# Reading an antibody interface on a DUF1697 protein

The target is a DUF1697 domain-containing protein from Asticcacaulis, possibly just one domain of it. Its site combines a helical stretch, a loop and a short strand, with charged side chains beside nonpolar patches.

Target sequence: MKTLKTALESLGYTDVETYIQSGNVVLKSSDRLAKIETDVTDVVKETFGFECGIHVLSRDDFSAIITANPFKEATQIPKSLHVYCLKSPAINPDHEVLGAFKKEDEAYALTDLAFYLHTPSGLGTSKLAEKIEKALKVTATARNWNTVMALSRLSLK

Starting antibody Fv: VH: QVQLVQSGSELKKPGASVRISCKASGYTFTDYSINWVRQAPGQGLEWMGWIGTKTGKPTYAQAFTGRFVFSLDTSVNTAYLQINSLEAGDTAVYYCARGPRGLDWIFGYWGQGTLVTVSS VL: QSALTQPPSASGSPGQSVTISCTGTSSMRYARQFVSWYQQHPGSAPKLIIYEASKRPSGVPDRFSGSKSGNTASLTVSGLQAEDEADYYCSSIESSSTDVFGGGTKLTVL

Structure prediction before any mutation:
């Protein structure tokens, strides 16, 4: 199988590291984020035969998302903490819907860059998790905290 | 009714150790982390760190790595702060605090504070 | 120094309004959920008076109000009373596993 890494390197991207099992890539470029997004979208279509939404974050924005996580306890049980990186700030989010579907042991926080979800009983049974994109009215990509920290370590190389 | 009751004041000499207790009641102890906060005389509040009550795993603010040890005894719903090799600069009031469920950066409940005086 | 900057003092006469600022780091810029305010009288533990930048716990008078714009949070005490003379601290997230207090503001009621 031709790798996503090889295809991106042939377009001139450097320091390409893939975290393929979770659908994540770290790379170095001086290009604008919109161009990187288009290039990656095209390469994914050519390499795997499908189109998917691609969300590109600068290292500074990703670092800000990590730093702004408010849930200290959840970082000790990282599979219970999910970060939803927002493609754009949520305008007028529906907190009433989010509150109505939140379990008593669940918590969430919202910033301009991310939605943080703590689900102590697991994401797969969370009705709140099912409502996030609709309530925020924006596209969001979920990653558990282990994946977030792994990507952070890769981005520092 | 949520309560955090701390042990009484301590007068110690430099080089000694002290252990401050924070006994919790009125709630499920392992559902909430415990934070420790220092206030030296005439000074502001300093966040010292926190301990996860499910894991027993402490996290310390950078200034408090070393001589300060957080621990728990969950059988009696109690958190502890131990200060080793006491220095005069450790003279302060020490508070324990916790937040609402899942909101562990908000300190809605405080112990009454424990004064530790370090004097030769 | 603290990542959250407060004026060291503020003052007002009874019945007036006083506003205390707290200028912070990037975490405060991103969301109001992370900002809290505490009141402390001499000899007492701090008391939470504002959380999520503008919400009051039960039992806190509505003359205490909070707001946030950019990386600056504000506490306003209106209808100032003698018992409002105290130290006031803001707090926020410093990083994903750490918190921070501002340096504190001594409010004097003249």
């Amino acid at each position: 199988m031709k790798t996503l890494k090889t295809a991106l390197e042939s377009l001139g991207y450097t320091d390409v590291e893939t975290y393929i099992q979770s659908g994540n890539v770290v790379l170095k470029s001086s290009d604008r984020l919109a161009k990187i997004e288009t290039d990656v979208t095209d390469v994914v279509k050519e390499t795997f035969g499908f189109e998917c939404g691609i969300h590109v974050l600068s290292r500074d924005d990703f670092s800000a998302i990590i730093t702004a996580n408010p849930f200290k306890e959840a970082t000790q049980i990282p599979k219970s903490l999910h970060v939803y990186c927002l493609k754009s700030p949520a305008i007028n989010p529906d907190h009433e819907v989010l509150g109505a579907f939140k379990k008593e042991d669940e918590a969430y926080a919202l910033t301009d860059l991310a939605f943080y979800l703590h689900t102590p009983s697991g994401l797969g049974t969370s009705k709140l998790a099912e409502k996030i994109e609709k309530a925020l009215k924006v596209t969001a990509t979920a990653r558990n905290w282990n994946t977030v920290m792994a990507l952070s370590r890769l981005s520092l190389k | 009714q949520v309560q955090l009751v701390q042990s009484g004041s301590e007068l110690k000499k430099p080089g000694a150790s002290v252990r401050i207790s924070c006994k919790a009641s009125g709630y499920t102890f392992t559902d909430y982390s415990i934070n420790w906060v220092r206030q030296a005389p005439g000074q502001g509040l300093e966040w010292m760190g926190w301990i996860g009550t499910k894991t027993g795993k402490p996290t310390y603010a950078q200034a408090f790595t070393g001589r300060f040890v957080f621990s728990l005894d969950t059988s009696v719903n109690t958190a502890y702060l131990q200060i080793n090799s006491l220095e005069a600069g450790d003279t302060a009031v020490y508070y324990c605090a916790r937040g609402p469920r899942g909101l562990d950066w908000i300190f809605g409940y405080w112990g009454q504070g424990t004064l530790v005086t370090v004097s030769s | 120094q603290s990542a959250l900057t407060q004026p060291p003092s503020a003052s007002g006469s009874p019945g007036q309004s006083v506003t205390i600022s707290c200028t912070g780091t990037s975490s405060m810029r991103y969301a109001r959920q992370f900002v809290s305010w505490y009141q402390q009288h001499p000899g007492s533990a701090p008391k939470l008076i504002i959380y999520e930048a503008s919400k009051r716990p039960s039992g806190v008078p509505d003359r205490f109000s909070g707001s946030k714009s950019g990386n600056t949070a504000s506490l306003t005490v209106s209808g100032l009373q003698a018992e409002d003379e105290a130290d006031y601290y803001c707090s926020s997230i410093e990083s994903s596993s750490t918190d921070v207090f501002g340096g504190g503001t001594k409010l004097t009621v003249l």

Numbering is sequential along each chain, not by an antibody scheme. All structures and outcomes here are computed by a model, with no assay behind them. Each variant is compared with the baseline, the best design so far.

## The surface around target P70

Heavy-chain Y32->F / light-chain F34->L is more likely to bind, by the model. Light-chain F34 rests on target A68, P70 and T111; leucine keeps the last two and trades A68 for A109. A flexible nonpolar side chain may fit better between loop and strand. Heavy-chain position 32 only grazes target E73 either way, but the two effects cannot be separated. Both mutations enter the baseline.

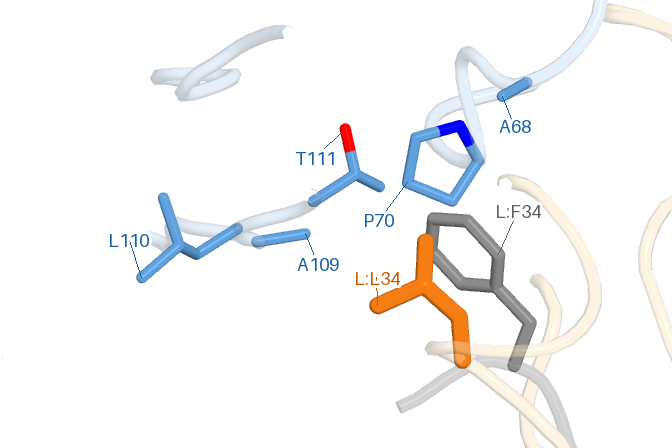
Light-chain F34->L beside target P70, A109 and T111, with the old side chain gray, the new one orange and the target's residues blue. Here and below, any dashes link polar atoms that lie close in one sampled model; the text follows the consensus of the predictions, so the two can differ.

Heavy-chain W50->L / light-chain S96->Y leaves the prediction essentially unchanged. Tyrosine keeps serine's contacts with target N69 and W145, adds I66 and M149, and makes a backbone hydrogen bond with T67. The smaller leucine holds target K72 but gives up E73 and Q76. Gain and loss may cancel, and the baseline stays.

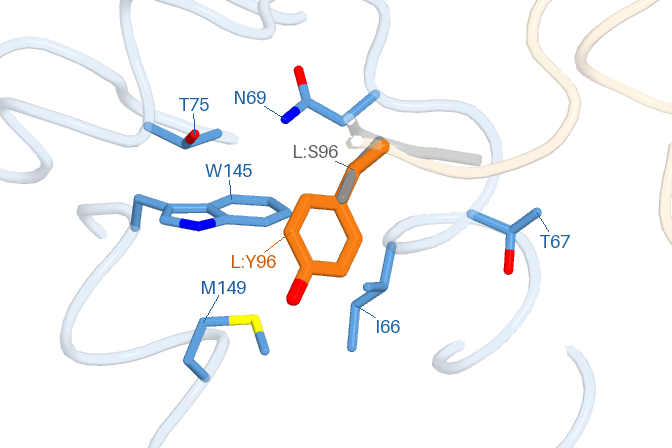
Light-chain S96->Y among target I66, N69, W145 and M149.

## Target K72 and E73

The calculation strongly disfavors heavy-chain S33->D / heavy-chain D104->E / light-chain S96->T. The model cannot place this variant reliably. In the baseline, heavy-chain D104 forms a salt bridge with target K72 and hydrogen bonds to the K72–E73 backbone. Lengthening it could upset that geometry, while aspartate at heavy-chain 33 would add negative charge near target E73.

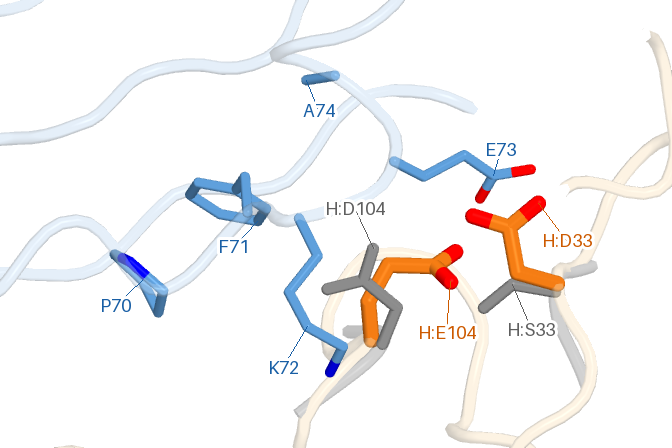
Heavy-chain D104->E and S33->D near target K72 and E73, with the variant laid onto the earlier pose.

With heavy-chain T30->N / light-chain S97->E, binding is much less likely, by the model. Heavy-chain position 30 has no lasting contact before or after. The glutamate brushes target K72, as serine did, and also T75, without forming a salt bridge. Heavy-chain R101 loses target E104, but these small changes hardly explain so large a drop.

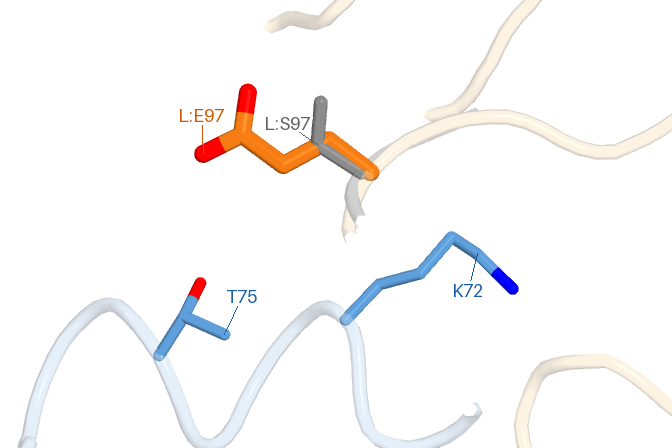
Light-chain S97->E beside target K72 and T75.

## Light-chain CDR1 and the target strand

Heavy-chain T53->F / light-chain L34->I / light-chain D99->S is heavily disfavored by the calculation. No dependable pose emerges. Serine cannot reproduce the salt bridge from light-chain D99 to target K72, isoleucine reshapes the contact with P70, A109 and T111, and phenylalanine adds bulk near E73. Any of these could contribute.

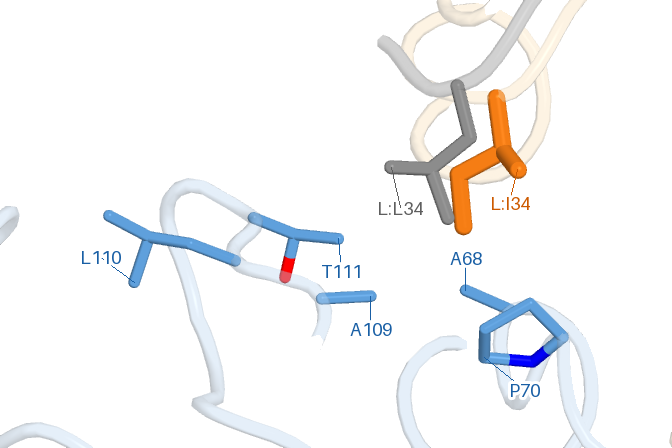
Light-chain L34->I beside target P70, A109 and T111.

The model rates heavy-chain F32->S / light-chain L34->V far less likely to bind. Its placement is uncertain too. Heavy-chain F32 hardly meets the target, whereas light-chain L34 lies against three target residues. Valine is shorter and branches close to the backbone, so it may fail to span them, though losing the heavy-chain ring could also matter.

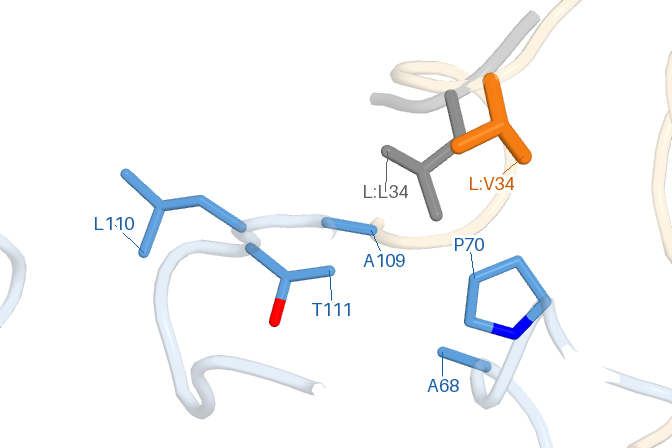
Light-chain L34->V near target P70, A109 and T111.

Heavy-chain D31->S / heavy-chain F32->Y / light-chain Q33->P is sharply disfavored by the calculation. The complex has no trustworthy arrangement. The two heavy-chain positions offer little contact in the baseline, but light-chain Q33 lies against target T111 and hydrogen bonds to both the side chain and backbone of D112. Proline lacks that amide and restricts the loop, making it a plausible cause.

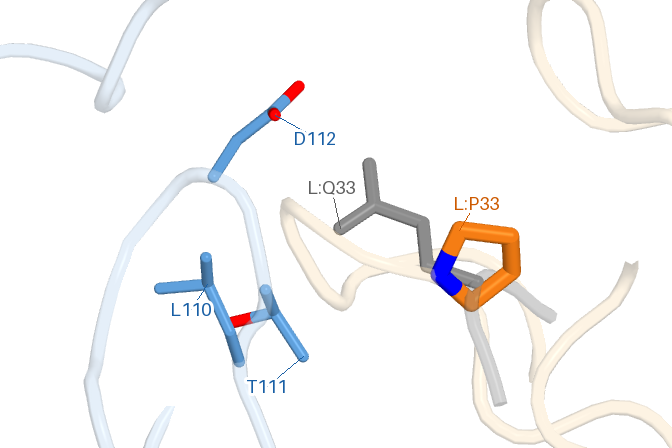
Light-chain Q33->P near target T111 and D112, with the variant superposed on the earlier pose.

For heavy-chain R101->I / light-chain A31->P / light-chain L34->N, the modelled likelihood of binding falls steeply. Again the pose is unresolved. The mutations disturb heavy-chain R101 on target E104, light-chain A31 on A68, and light-chain L34 on P70 and the strand. Asparagine is about leucine's size but polar, which probably suits that patch poorly. None of these variants displaces the baseline.

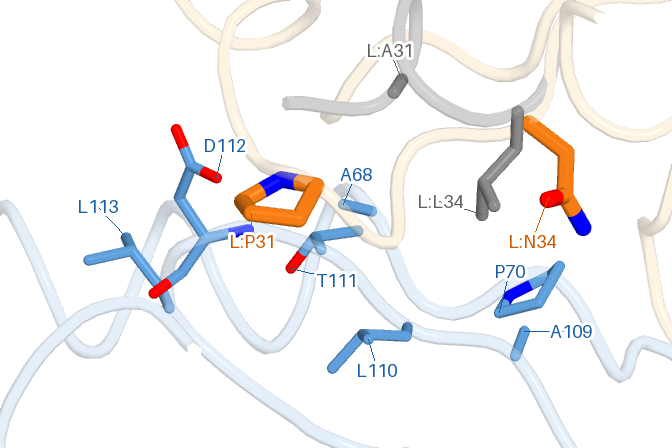
Light-chain L34->N and A31->P near target A68, P70 and T111, with the variant laid onto the earlier pose.

## The light-chain loops and the target helices

The calculation favors heavy-chain W50->L / light-chain I93->V / light-chain S96->Y. Tyrosine again extends to target I66 and M149, and leucine keeps only K72. Valine touches target P70 just as isoleucine did, while heavy-chain residues 53 to 55 gain backbone hydrogen bonds to target E73.

Since the other two mutations were neutral as a pair, light-chain I93->V makes the difference in this background. Its own contact does not explain why; removing a methyl group may let the chains settle differently. All three are carried forward.

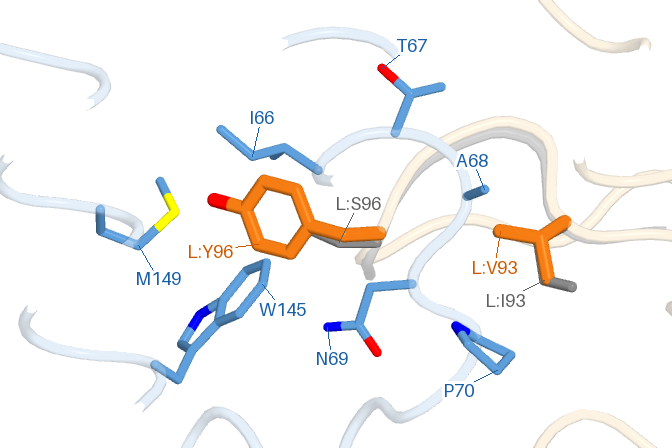
Light-chain S96->Y and I93->V beside target I66, P70, W145 and M149.

Heavy-chain F32->Y / light-chain S27->M / light-chain R32->M raises the modelled likelihood of binding. Light-chain S27 has no persistent contact, but methionine reaches target S63, A64 and T67. These small side chains plausibly leave room for a long nonpolar one along the helix. Neither position 32 holds the target before or after.

Meanwhile, the backbone bonding to target E73 shifts to heavy-chain G52, and heavy-chain R101 gains a hydrogen bond to the target E104 backbone. The credit stays with the set, which becomes the baseline.

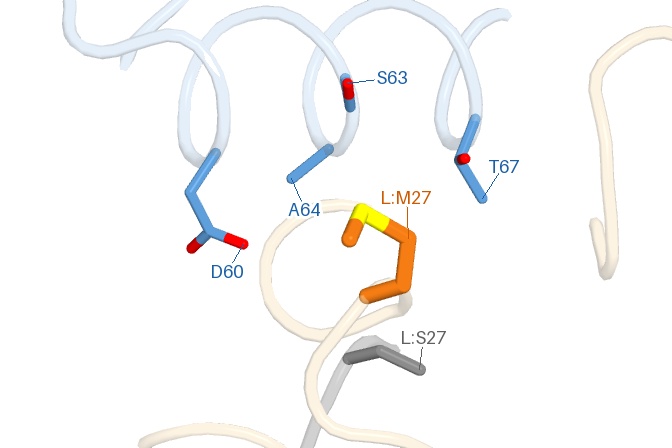
Light-chain S27->M alongside target S63, A64 and T67.

## The heavy-chain loops and the target's acidic residues

Heavy-chain G52->N / heavy-chain T55->N / light-chain S95->N is neither favored nor disfavored by the calculation. Asparagine 52 replaces glycine's backbone hydrogen bond to target E73 with a side-chain one, apparently an even exchange. The other two positions have only glancing contacts to lose. The baseline stands.

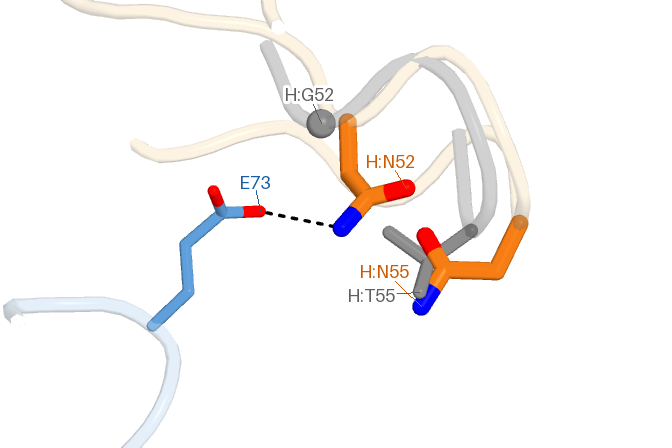
Heavy-chain G52->N and T55->N near target E73.

Heavy-chain G52->N / heavy-chain R101->K is about as likely to bind as the baseline, by the model. Asparagine now lies against target E73 without a hydrogen bond. Lysine only skims target E104, losing arginine's salt bridge, its hydrogen bond and its contact with D105. A new salt bridge from light-chain K68 to target D112 may compensate. Neither mutation is kept.

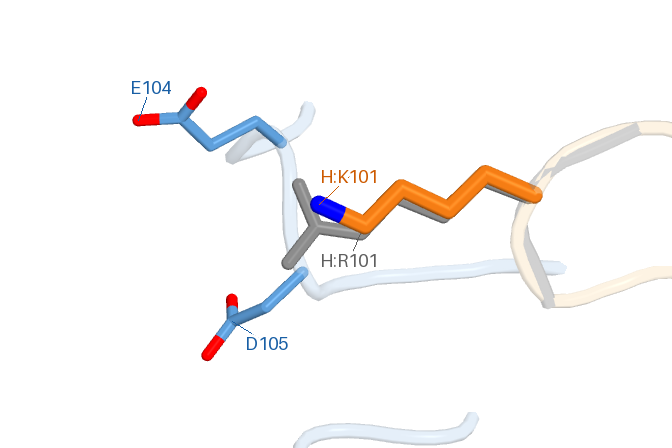
Heavy-chain R101->K near target E104 and D105.

## Target F71 and the strand's edges

The calculation disfavors light-chain Q33->P / light-chain T98->N. Proline loses glutamine's hold on target T111 and D112, including the hydrogen bonds, while position 98 just grazes target K72 either way. Heavy-chain contacts around target E73 also rearrange. Both variants carrying this proline fare worse, which suggests that the glutamine matters, although neither changes it alone.

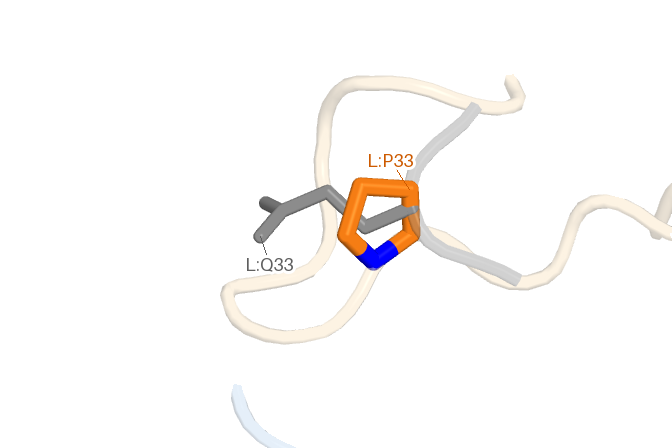
Light-chain Q33->P, with the old binder laid onto the new pose and no target residue close enough to draw.

Heavy-chain G102->F / heavy-chain W105->Y / light-chain S95->H is less likely to bind, by the model. Tryptophan covers target P70, F71 and A109, but the smaller tyrosine retains only P70. Phenylalanine reaches target D105 and H118, apparently too little to compensate, and histidine merely brushes T67. The baseline is retained.

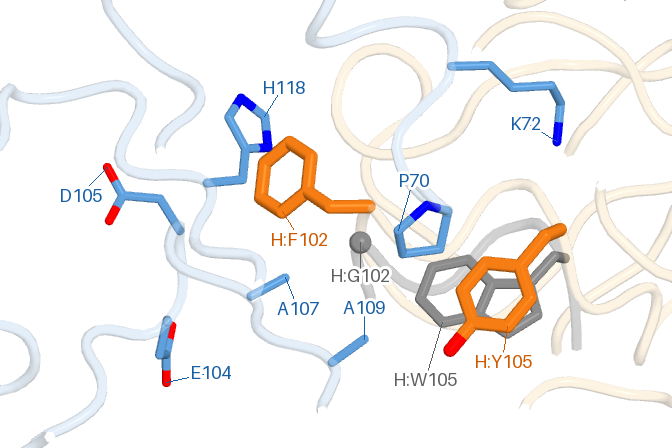
Heavy-chain W105->Y and G102->F near target P70, D105, A109 and H118.

Heavy-chain S33->V / heavy-chain L103->V / light-chain A31->I is disfavored by the calculation. Valine 33 touches target E73 but cannot supply serine's hydrogen bond. Valine 103 loses leucine's contact with target F71, and isoleucine meets only A68, as alanine did. The lost bond and shorter reach probably outweigh the contacts heavy-chain D104 regains with target K72.

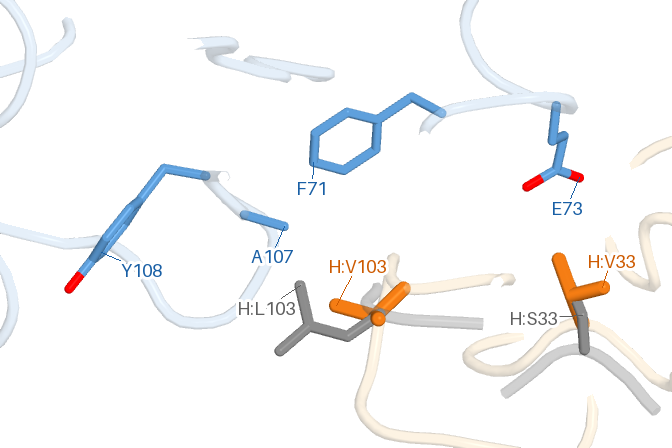
Heavy-chain L103->V and S33->V near target F71, E73 and A107.

## What the target asks of a binder

The best design carries heavy-chain W50->L and light-chain S27->M / R32->M / F34->L / I93->V / S96->Y; heavy-chain position 32 is back to tyrosine. By the model, it is far more likely to bind than the start, and its interface is predicted with confidence.

Final Fv: VH: QVQLVQSGSELKKPGASVRISCKASGYTFTDYSINWVRQAPGQGLEWMGLIGTKTGKPTYAQAFTGRFVFSLDTSVNTAYLQINSLEAGDTAVYYCARGPRGLDWIFGYWGQGTLVTVSS VL: QSALTQPPSASGSPGQSVTISCTGTSMMRYAMQLVSWYQQHPGSAPKLIIYEASKRPSGVPDRFSGSKSGNTASLTVSGLQAEDEADYYCSSVESYSTDVFGGGTKLTVL

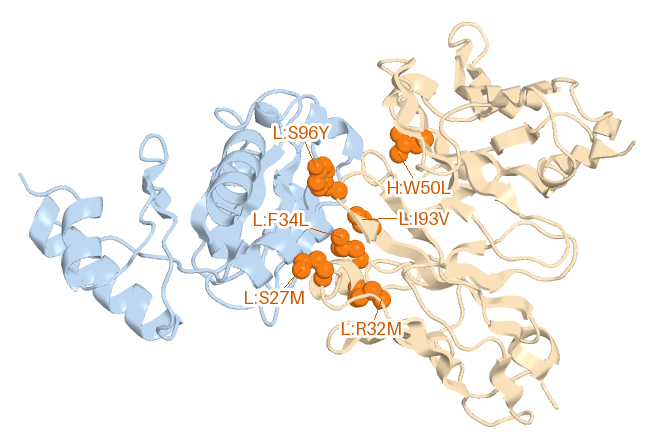
The whole final complex, with the target pale blue, the binder pale orange and side chains that differ from the start as orange spheres.

The predictions favor a nonpolar center over target P70, F71 and A109, built from heavy-chain L103 and W105 and light-chain L34 and V93. Beside it, the best design lays light-chain M27 along the target helix and the ring of light-chain Y96 against target I66, W145 and M149.

Around that center, the favored designs supply matching polar groups. Heavy-chain D104 and light-chain D99 pair with target K72, heavy-chain S33 hydrogen bonds to E73, and light-chain Q33 to D112. Light-chain R29 and Y30 engage target D61. Heavy-chain R101 pairs with target E104, though lysine is tolerated in one variant.

The calculations argue against isoleucine, valine or asparagine at light-chain 34, proline at light-chain 33, smaller side chains at heavy-chain 103 and 105, and extra negative charge near target K72 and E73. Each warning comes from combined mutations, so it remains an inference.